# Mutating an antibody Fv against a Bacillales glutaredoxin domain-containing protein

The target is a glutaredoxin domain-containing protein from Bacillales.

Target sequence, possibly a single domain (residues carry no prefix): MSKQVIVYSADGCVECTYVKQMLENEGIAFEVRDVLKNREYQKEVEKFGFMGIPVTVLGDRAVKGFNPDLKEIVELAKG

Starting Fv (heavy chain H:, light chain L:, each numbered sequentially): VH: QVQLVQSGAEVKKPGASVKVSCKASGYTFTSYAMHWVRQAPGQGLEWMGETLASSYYPTYNEKFKGKATMTRDTSTSTAYMELSSLRSEDTAVYYCTILDPELLAFDYWGQGTLVTVSS VL: DIVMTQTPLSLSVTPGQPASISCRSSQSLDFFGDFDLFEWYLQKPGQSPKLLIYKASNRFSGVPDRFSGSGSGTDFTLKISRVEAEDVGVYYCFQTLQLPWTFGQGTKLEIK

Predicted complex (target, then binder):
Amino acid sequence: MSKQVIVYSADGCVECTYVKQMLENEGIAFEVRDVLKNREYQKEVEKFGFMGIPVTVLGDRAVKGFNPDLKEIVELAKG
Amino acid sequence: QVQLVQSGAEVKKPGASVKVSCKASGYTFTSYAMHWVRQAPGQGLEWMGETLASSYYPTYNEKFKGKATMTRDTSTSTAYMELSSLRSEDTAVYYCTILDPELLAFDYWGQGTLVTVSS
Amino acid sequence: DIVMTQTPLSLSVTPGQPASISCRSSQSLDFFGDFDLFEWYLQKPGQSPKLLIYKASNRFSGVPDRFSGSGSGTDFTLKISRVEAEDVGVYYCFQTLQLPWTFGQGTKLEIK
């Protein structure tokens, strides 16, 4: 069973919107974790070594931002 | 009606700092990032960065990292941009603006704040 | 960084005549075949910039229908079918696909 993709996000974050749309386009289910509504999610982002959103996670893989590195997450989620 | 009202023009000497404010009304402040755009005299527009919430990390155009500090106060619906170690090249009009998440475009702009840096 | 190149940088137009402004991006602005992350803004003399066109071809609310945007990928065009005196100002293209987000250098439109 594949783990679910997690997107750390908040309202007003344009790159977060891009990541979610990309995942929807790829047919990949994901959970949204709003870092402004739950401070524990901000701590989770920091544990991956990032200072900001979006952060996209599958298992132990995490990608910050909207960029080509997200292709790895997409391939793992399909695969 | 959405409005973004910026603080007034500033004249500063090299080496000083300035803090520009942008007071928002007419929308849910916490639902939109505040963006900053600069325009040097007679020049084009440059995107500087954005803030989402006072307790979260801003995103900066790398060109302005270390020069600009962007913050916001949700209790007063006001965004701030502080420019440090001012130089004559920092003379510009600074705009605040918001991006509509469905349009993915800047649909409302502040009136601009002229910051003049001269000896 | 994505470079946005506008042509021409300046044009003078007789009232009632058409105008056309081009913008070329150094990378495709296509977003998964859904739309292009591309906008046009107008800055009238002494004013803040204002949104004209979003997602390459959609007129923003209140923008007259004499303005139209077209293009995709790397090549985009703004057309004004009949230029009016109120259209004077500087037109900027803008991309929101890749940080840092970048404007074109601007096109100044004047009435002759």
């Amino acid at each position: 069973m594949s783990k679910q993709v997690i997107v750390y996000s908040a309202d007003g974050c344009v790159e977060c919107t891009y990541v979610k749309q990309m995942l929807e386009n790829e047919g990949i289910a994901f959970e949204v974790r709003d870092v402004l509504k739950n401070r524990e999610y901000q701590k989770e982002v920091e544990k991956f070594g990032f200072m900001g959103i979006p952060v996209t996670v599958l298992g132990d893989r995490a990608v910050k931002g909207f960029n080509p590195d997200l292709k790895e997450i997409v391939e793992l989620a399909k695969g | 009606q959405v409005q973004l009202v910026q603080s007034g023009a500033e004249v500063k000497k090299p080496g000083a700092s300035v803090k520009v404010s942008c007071k928002a009304s007419g929308y849910t402040f916490t639902s939109y990032a505040m963006h900053w755009v600069r325009q040097a005299p007679g020049q084009g527009l440059e995107w500087m960065g954005e803030t989402l919430a006072s307790s979260y990390y801003p995103t900066y155009n790398e060109k302005f990292k270390g020069k600009a500090t962007m913050t916001r106060d949700t209790s007063t619906s006001t965004a701030y941009m502080e420019l440090s170690s001012l130089r004559s090249e920092d003379t510009a009009v600074y705009y605040c603006t918001i991006l509509d998440p469905e349009l993915l475009a800047f649909d409302y702009w502040g009136q601009g704040t002229l910051v003049t840096v001269s000896s | 960084d994505i470079v946005m190149t506008q042509t021409p940088l300046s044009l003078s137009v007789t009232p009632g005549q058409p105008a056309s402004i081009s913008c070329r991006s150094s990378q495709s602005l296509d977003f998964f075949g859904d739309f292009d992350l591309f906008e046009w803004y107008l800055q009238k003399p002494g004013q803040s910039p204002k949104l004209l066109i979003y997602k390459a071809s959609n007129r923003f609310s209140g923008v007259p229908d004499r303005f139209s945007g077209s293009g995709s990928g790397t090549d985009f065009t703004l057309k004004i079918s009949r230029v009016e005196a109120e259209d004077v100002g500087v037109y900027y293209c803008f991309q929101t696909l890749q940080l840092p987000w970048t404007f074109g250098q601007g096109t100044k439109l004047e009435i002759k």

Every structure and binding effect described here is predicted by computation, and none is measured.

Variant 1. Evaluated H:L52I. This binder is predicted to bind more weakly than the incumbent, the best design so far, which here is the starting Fv. In CDR-H2, H:L52 rests against the target loop residues G12, C13 and I53, whereas isoleucine reaches only C13. Nearby, H:Y56 gives up its packing with V35, L36 and I53 and forms hydrogen bonds to Q42 and E46, while H:Y57 picks up V35. Branching closer to the backbone may shift how the loop sits, and the new contacts apparently do not repay the lost nonpolar ones. The mutation is dropped.

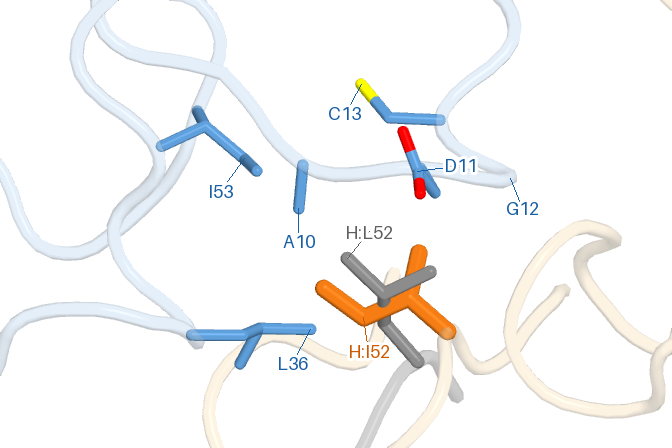
H:L52I beside target G12, C13, L36 and I53, with the old side chain in gray, the new one in orange and target residues in blue. The close-ups each come from a single predicted structure, whose polar contacts are dashed; the text counts only contacts that most of the models share.

Variant 2. Assessed H:L52R with L:F31Y and L:L99W; the binder is predicted to underperform the incumbent by a wide margin. In the incumbent, H:L52 covers G12, C13 and I53, L:F31 in CDR-L1 lies against Y18, Q21 and F66, and L:L99 in CDR-L3 meets E15. The variant cannot be placed reliably on the target, so its contacts are unknown. A long, charged arginine and a bulky tryptophan could each be hard to fit where leucine sits, but no single mutation can be blamed. None is kept.

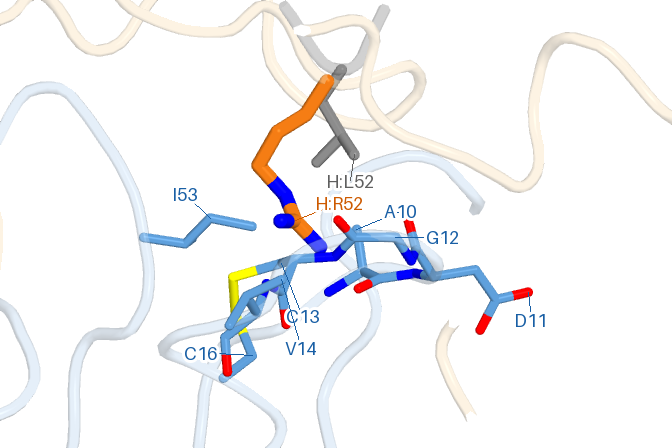
H:L52R near target G12, C13, V14 and I53, with the variant laid onto the earlier design's pose.

Variant 3. Should the binder carry H:L52S, H:Y57N and L:L99R, its predicted affinity falls steeply. The binding mode is again too uncertain to read, leaving only the old contacts to reason from. Serine offers little of the nonpolar surface that H:L52 presents to the target loops. Asparagine is probably too short to replace H:Y57 of CDR-H2, which both hydrogen-bonds to E46 and lies over M51 and G52. Arginine at L:99 could in principle pair with E15, but nothing here shows that it does. The starting Fv remains the incumbent.

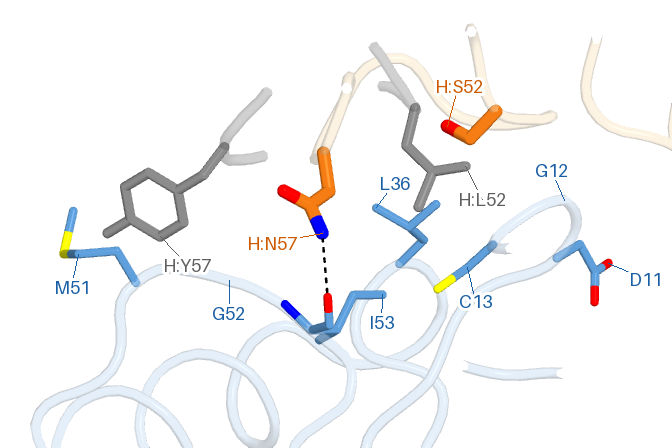
H:L52S and H:Y57N with target G12, C13, M51, G52 and I53.

Variant 4. Evaluated H:L52I, H:S55D and L:F32Y together. This binder is predicted to bind more strongly than the incumbent. In CDR-H2, H:S55 only grazes Q42, while aspartate forms a salt bridge with R39 on a target helix. H:I52 keeps the contact with I53 but not those with G12 and C13. In CDR-L1, the ring at L:32 stays on M22 and trades F66 for N25. Since H:L52I alone is unfavorable, the new charge pair is a plausible source of the gain, although this variant does not separate the mutations. All three carry forward in the new incumbent.

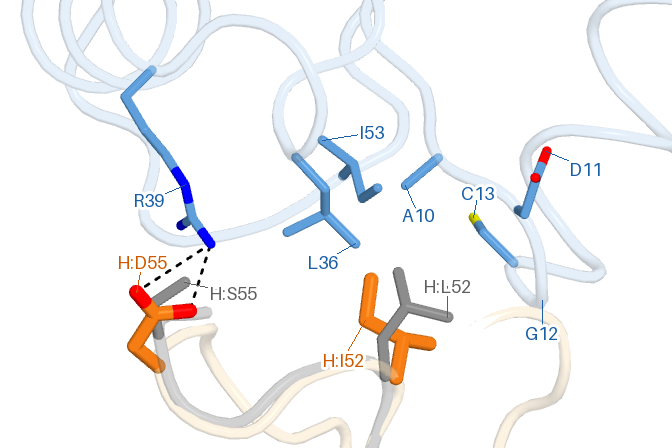
H:L52I and H:S55D with target G12, C13, L36, R39 and I53.

Variant 5. Assessed H:A33G, H:I52T and L:F38L; the modelled binder falls far short of the incumbent. Threonine at H:52 loses the packing against I53 and merely brushes D11, G12 and C13. The rest of CDR-H2 loosens too: H:Y56 leaves V35 and G52, and H:Y57 loses its hydrogen bond to E46. H:33 in CDR-H1 skims G12 as either alanine or glycine, and L:38 has no consistent target contact before or after. A smaller, more polar H:52 may support its loop poorly, though the other two mutations also remove bulk that could brace the binder internally. The set is discarded.

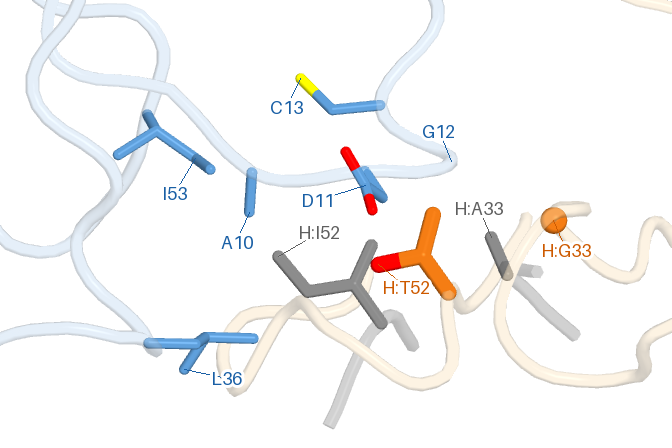
H:I52T and H:A33G near target D11, G12, C13 and I53.

Variant 6. Should the binder carry H:L99I, its affinity for the target is expected to rise. This CDR-H3 position packs against the helical V14 as either leucine or isoleucine, so the nonpolar pairing is preserved. The differences appear elsewhere: H:S31 gains a backbone-to-backbone hydrogen bond with G12, L:F31 reaches M22, and L:Y32 reaches F66. The altered side-chain shape may let both chains settle more closely onto the target. H:L99I joins the three earlier mutations in the incumbent.

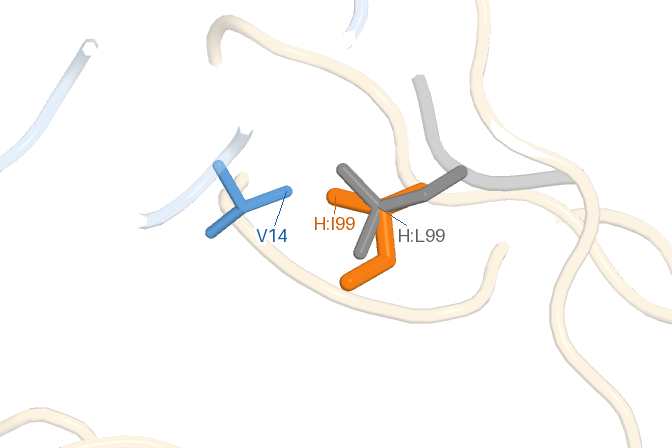
H:L99I next to target V14.

Variant 7. Evaluated L:Y32R. Computed binding is weaker than the incumbent's. The tyrosine ring lies against M22 and F66, a hydrophobic pair well suited to an aromatic partner. Arginine instead lies along the polar Q21 and N25. The hydrogen bond from L:D34 to N25 disappears, as do the contact of L:F31 with M22 and the backbone bond between H:S31 and G12. The likely cost is twofold, with a nonpolar patch left uncovered and a neighbor displaced from N25. L:Y32 stays.

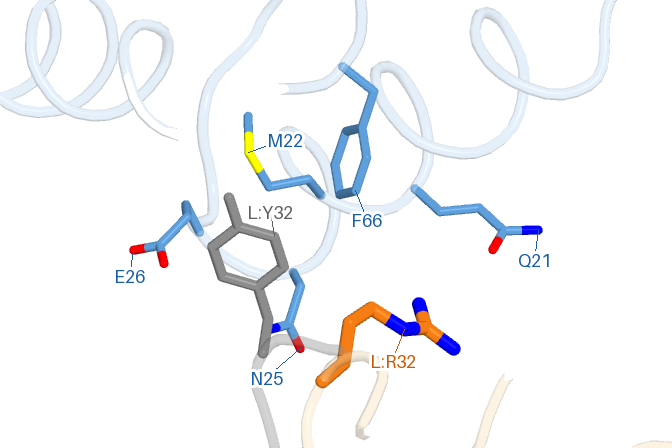
L:Y32R among target Q21, M22, N25, E26 and F66.

Variant 8. Assessed H:Y56H; the binder is predicted to underperform the incumbent. H:Y56 is the most widely engaged side chain of CDR-H2, fitting among V35, L36, Q42, G52 and I53 and hydrogen-bonding to Q42. Histidine makes no lasting contact with the target. H:I52 gains C13 and H:Y57 gains Q42 and G52, but H:A53 leaves L36, the salt bridge from H:D55 to R39 breaks, and L:F31 loses M22. The smaller, more polar ring seems unable to fill this largely nonpolar site or hold the surrounding loop in place. Tyrosine is retained.

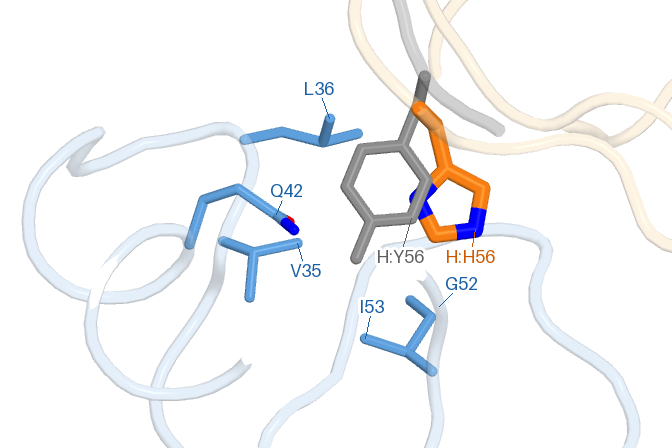
H:Y56H with target V35, L36, Q42, G52 and I53.

Variant 9. Should the binder carry H:A33Y, H:I52Y and H:Y56F, its computed affinity drops sharply. H:Y33 packs against G12 and C13, where alanine hardly reaches G12. H:Y52 leaves I53 for A10 and L36 and hydrogen-bonds to the backbone of D11. H:F56 keeps most of the tyrosine's packing but loses L36 and, lacking a hydroxyl, the hydrogen bond to Q42. H:A53 also loses L36, and L:Y32 loses F66. Two added rings may crowd the target loops, but their effect cannot be separated from that of the missing hydroxyl. The incumbent stands despite the variant's new contacts.

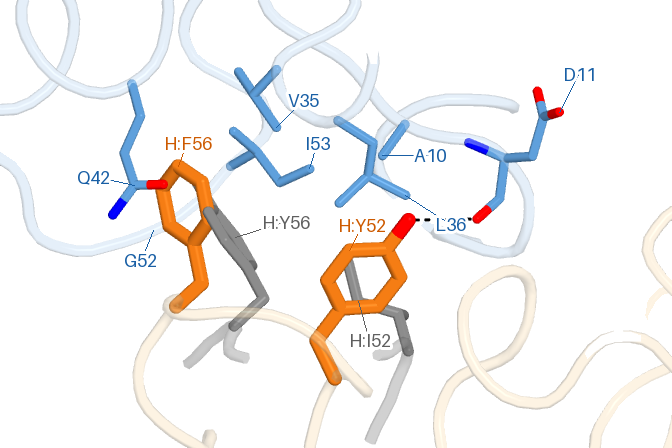
H:Y56F and H:I52Y with target A10, D11, L36, Q42 and I53.

Variant 10. Evaluated L:F31Y, L:Y32V and L:L99N. This binder is expected to bind far more weakly than the incumbent. L:Y31 keeps Y18, Q21 and F66 and adds a hydrogen bond to the backbone of Y18, but loses M22. L:V32 holds M22 and touches N25 in place of F66, which L:L97 now contacts. L:N99 no longer engages the target, whereas leucine rests against E15. Each mutation reduces nonpolar surface or adds polarity, so together they probably weaken the light chain's packing along this helix. None carries forward.

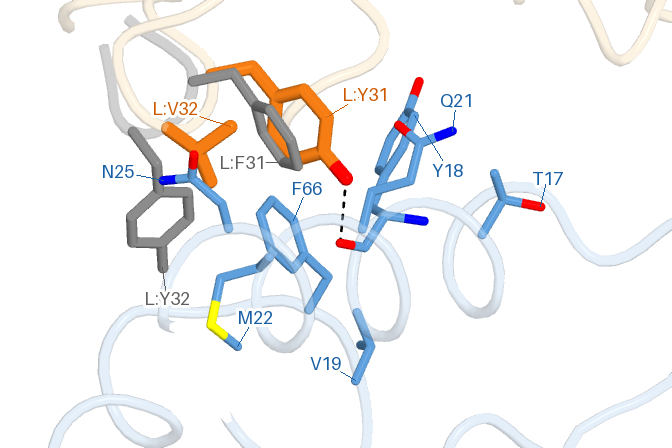
L:F31Y and L:Y32V with target Y18, Q21, M22, N25 and F66.

Variant 11. Assessed H:D55S; in the prediction, the binder trails the incumbent. Restoring the starting serine replaces the salt bridge to R39 with a glancing contact at Q42, and L:F31 also slips off M22. This single reversion isolates one mutation from variant 4 and shows that H:D55 contributes in the current background, most plausibly by offering a negative charge to R39. Aspartate is kept.

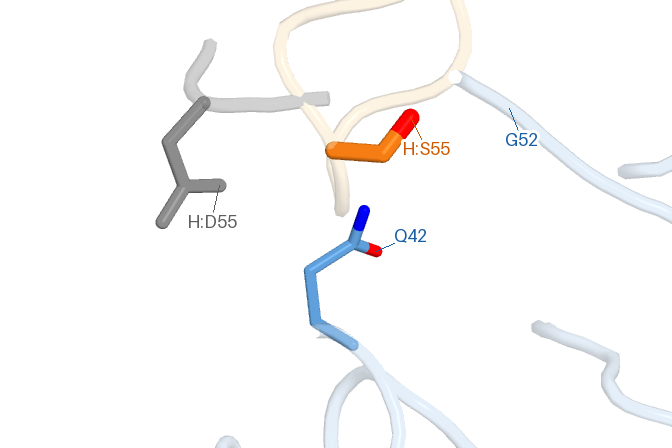
H:D55S near target Q42 and G52, with the old binder laid onto the new pose.

Variant 12. Should the binder carry H:D55S, H:L104F and L:F35Y, its affinity is predicted to fall. In CDR-H3, phenylalanine at H:104 keeps the leucine's contact with Y18 and extends to T17. In CDR-L1, the added hydroxyl at L:35 turns a faint contact with Q21 into a hydrogen bond, and elsewhere H:I52 gains C13. Against this, serine at H:55 forfeits the R39 salt bridge, L:F31 loses M22, and L:Y32 loses F66. H:D55S is unfavorable alone, so the other two mutations evidently fail to offset it, and their individual worth stays open. The incumbent is unchanged.

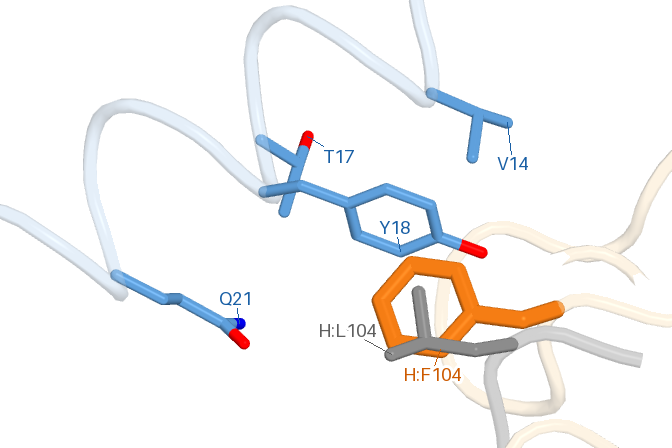
H:L104F beside target V14, T17, Y18 and Q21.

Variant 13. Evaluated L:T96R. Modelled binding is much weaker than the incumbent's. L:T96 in CDR-L3 hydrogen-bonds to Y18 through both backbone and side chain, and arginine keeps both interactions. L:L97 gains F66, while H:S31 loses its backbone bond to G12. These modest changes do not explain so large a drop. One possibility is that a long, charged side chain is costly to accommodate where several nonpolar binder residues converge on Y18. Threonine stays.

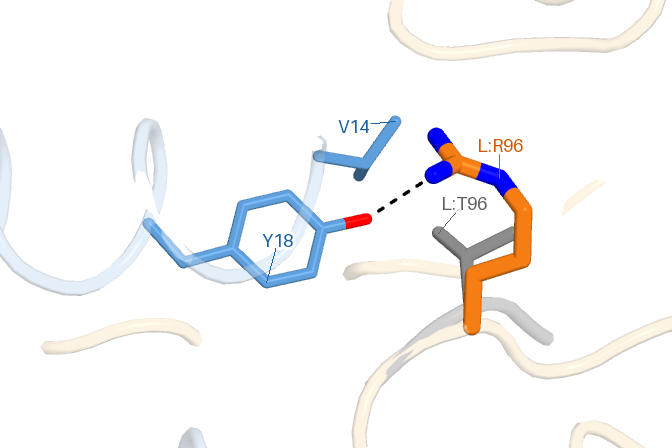
L:T96R with target V14 and Y18.

Variant 14. Assessed H:Y56L, H:Y57I and L:D34H; the binder is predicted to perform far below the incumbent. H:L56 retains L36 and I53 but loses V35, G52 and all contact with Q42. H:I57 still meets M51 but cannot form the tyrosine's hydrogen bond to E46. In CDR-L1, histidine at L:34 preserves the hydrogen bond to N25 and adds packing there, and H:I52 gains C13. The visible losses center on the two tyrosines, suggesting that aliphatic side chains lack the reach and polar tips this surface favors. Removing the charge at L:34 may also matter. All three mutations are set aside.

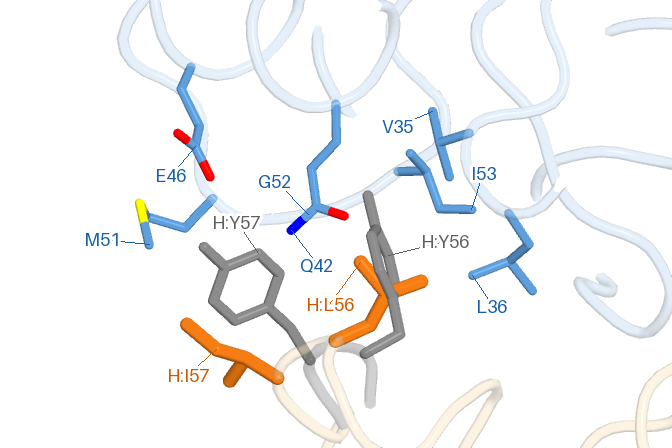
H:Y56L and H:Y57I with target V35, L36, Q42, E46, M51 and I53.

Variant 15. Should the binder carry L:F31H, its expected affinity declines. Phenylalanine spans Y18, Q21, M22 and F66. Histidine keeps all but M22 and adds a hydrogen bond to Q21, while L:Y32 gains N25 and H:S31 loses its backbone bond to G12. A new hydrogen bond apparently does not compensate for placing a more polar ring in this mostly hydrophobic patch. L:F31 is retained.

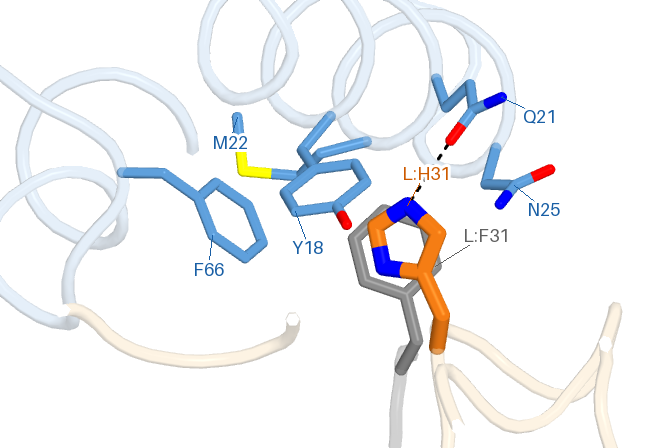
L:F31H among target Y18, Q21, M22, N25 and F66.

The best design overall is variant 6, which carries H:L52I, H:S55D, H:L99I and L:F32Y. It is predicted to bind far more strongly than the starting Fv, with moderate confidence in the modelled interface.

Final Fv sequence: VH: QVQLVQSGAEVKKPGASVKVSCKASGYTFTSYAMHWVRQAPGQGLEWMGETIASDYYPTYNEKFKGKATMTRDTSTSTAYMELSSLRSEDTAVYYCTIIDPELLAFDYWGQGTLVTVSS VL: DIVMTQTPLSLSVTPGQPASISCRSSQSLDFYGDFDLFEWYLQKPGQSPKLLIYKASNRFSGVPDRFSGSGSGTDFTLKISRVEAEDVGVYYCFQTLQLPWTFGQGTKLEIK

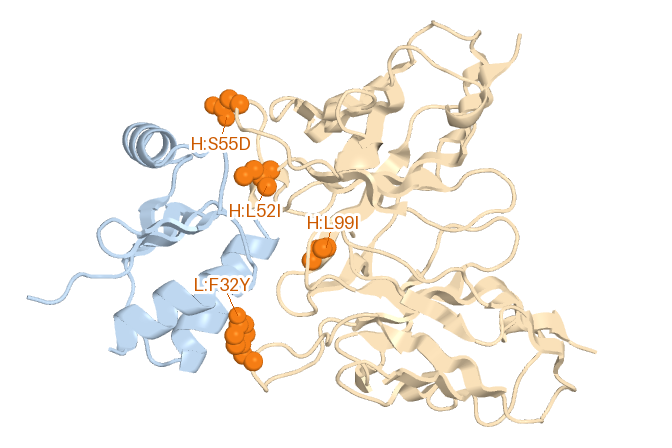
The whole final complex, with the target in pale blue, the binder in pale orange and the side chains changed by H:L52I, H:S55D, H:L99I and L:F32Y as orange spheres.

On the heavy chain, the predictions favor a CDR-H2 that combines large rings with a negative charge. H:56 does best as tyrosine, covering V35, L36, G52 and I53 while bonding to Q42, and H:55 as aspartate opposite R39. Tyrosine at H:57 links E46 and M51, although its replacements are tested only in combination. H:52 appears to suit a medium-sized aliphatic residue, with no evidence that isoleucine itself beats leucine. At H:99, against V14, isoleucine is favored over leucine in a direct comparison.

On the light chain, the predictions favor aromatic cover of Y18, M22 and F66, with phenylalanine at L:31 and a ring such as tyrosine at L:32. They also favor a small hydrogen-bonding threonine at L:96 beside Y18. Supporting contacts come from L:L37 and H:L104 on Y18, L:W101 on V14, L:L99 on E15 and L:D34 at N25.

The changes to avoid are histidine at H:56 or L:31, arginine at L:32 or L:96, and loss of the acid at H:55. Combinations that put a polar, charged or bulky residue at H:52 also fare poorly. Across these variants, an extra hydrogen bond does not by itself raise predicted affinity when established nonpolar packing or the R39 salt bridge is lost along with it.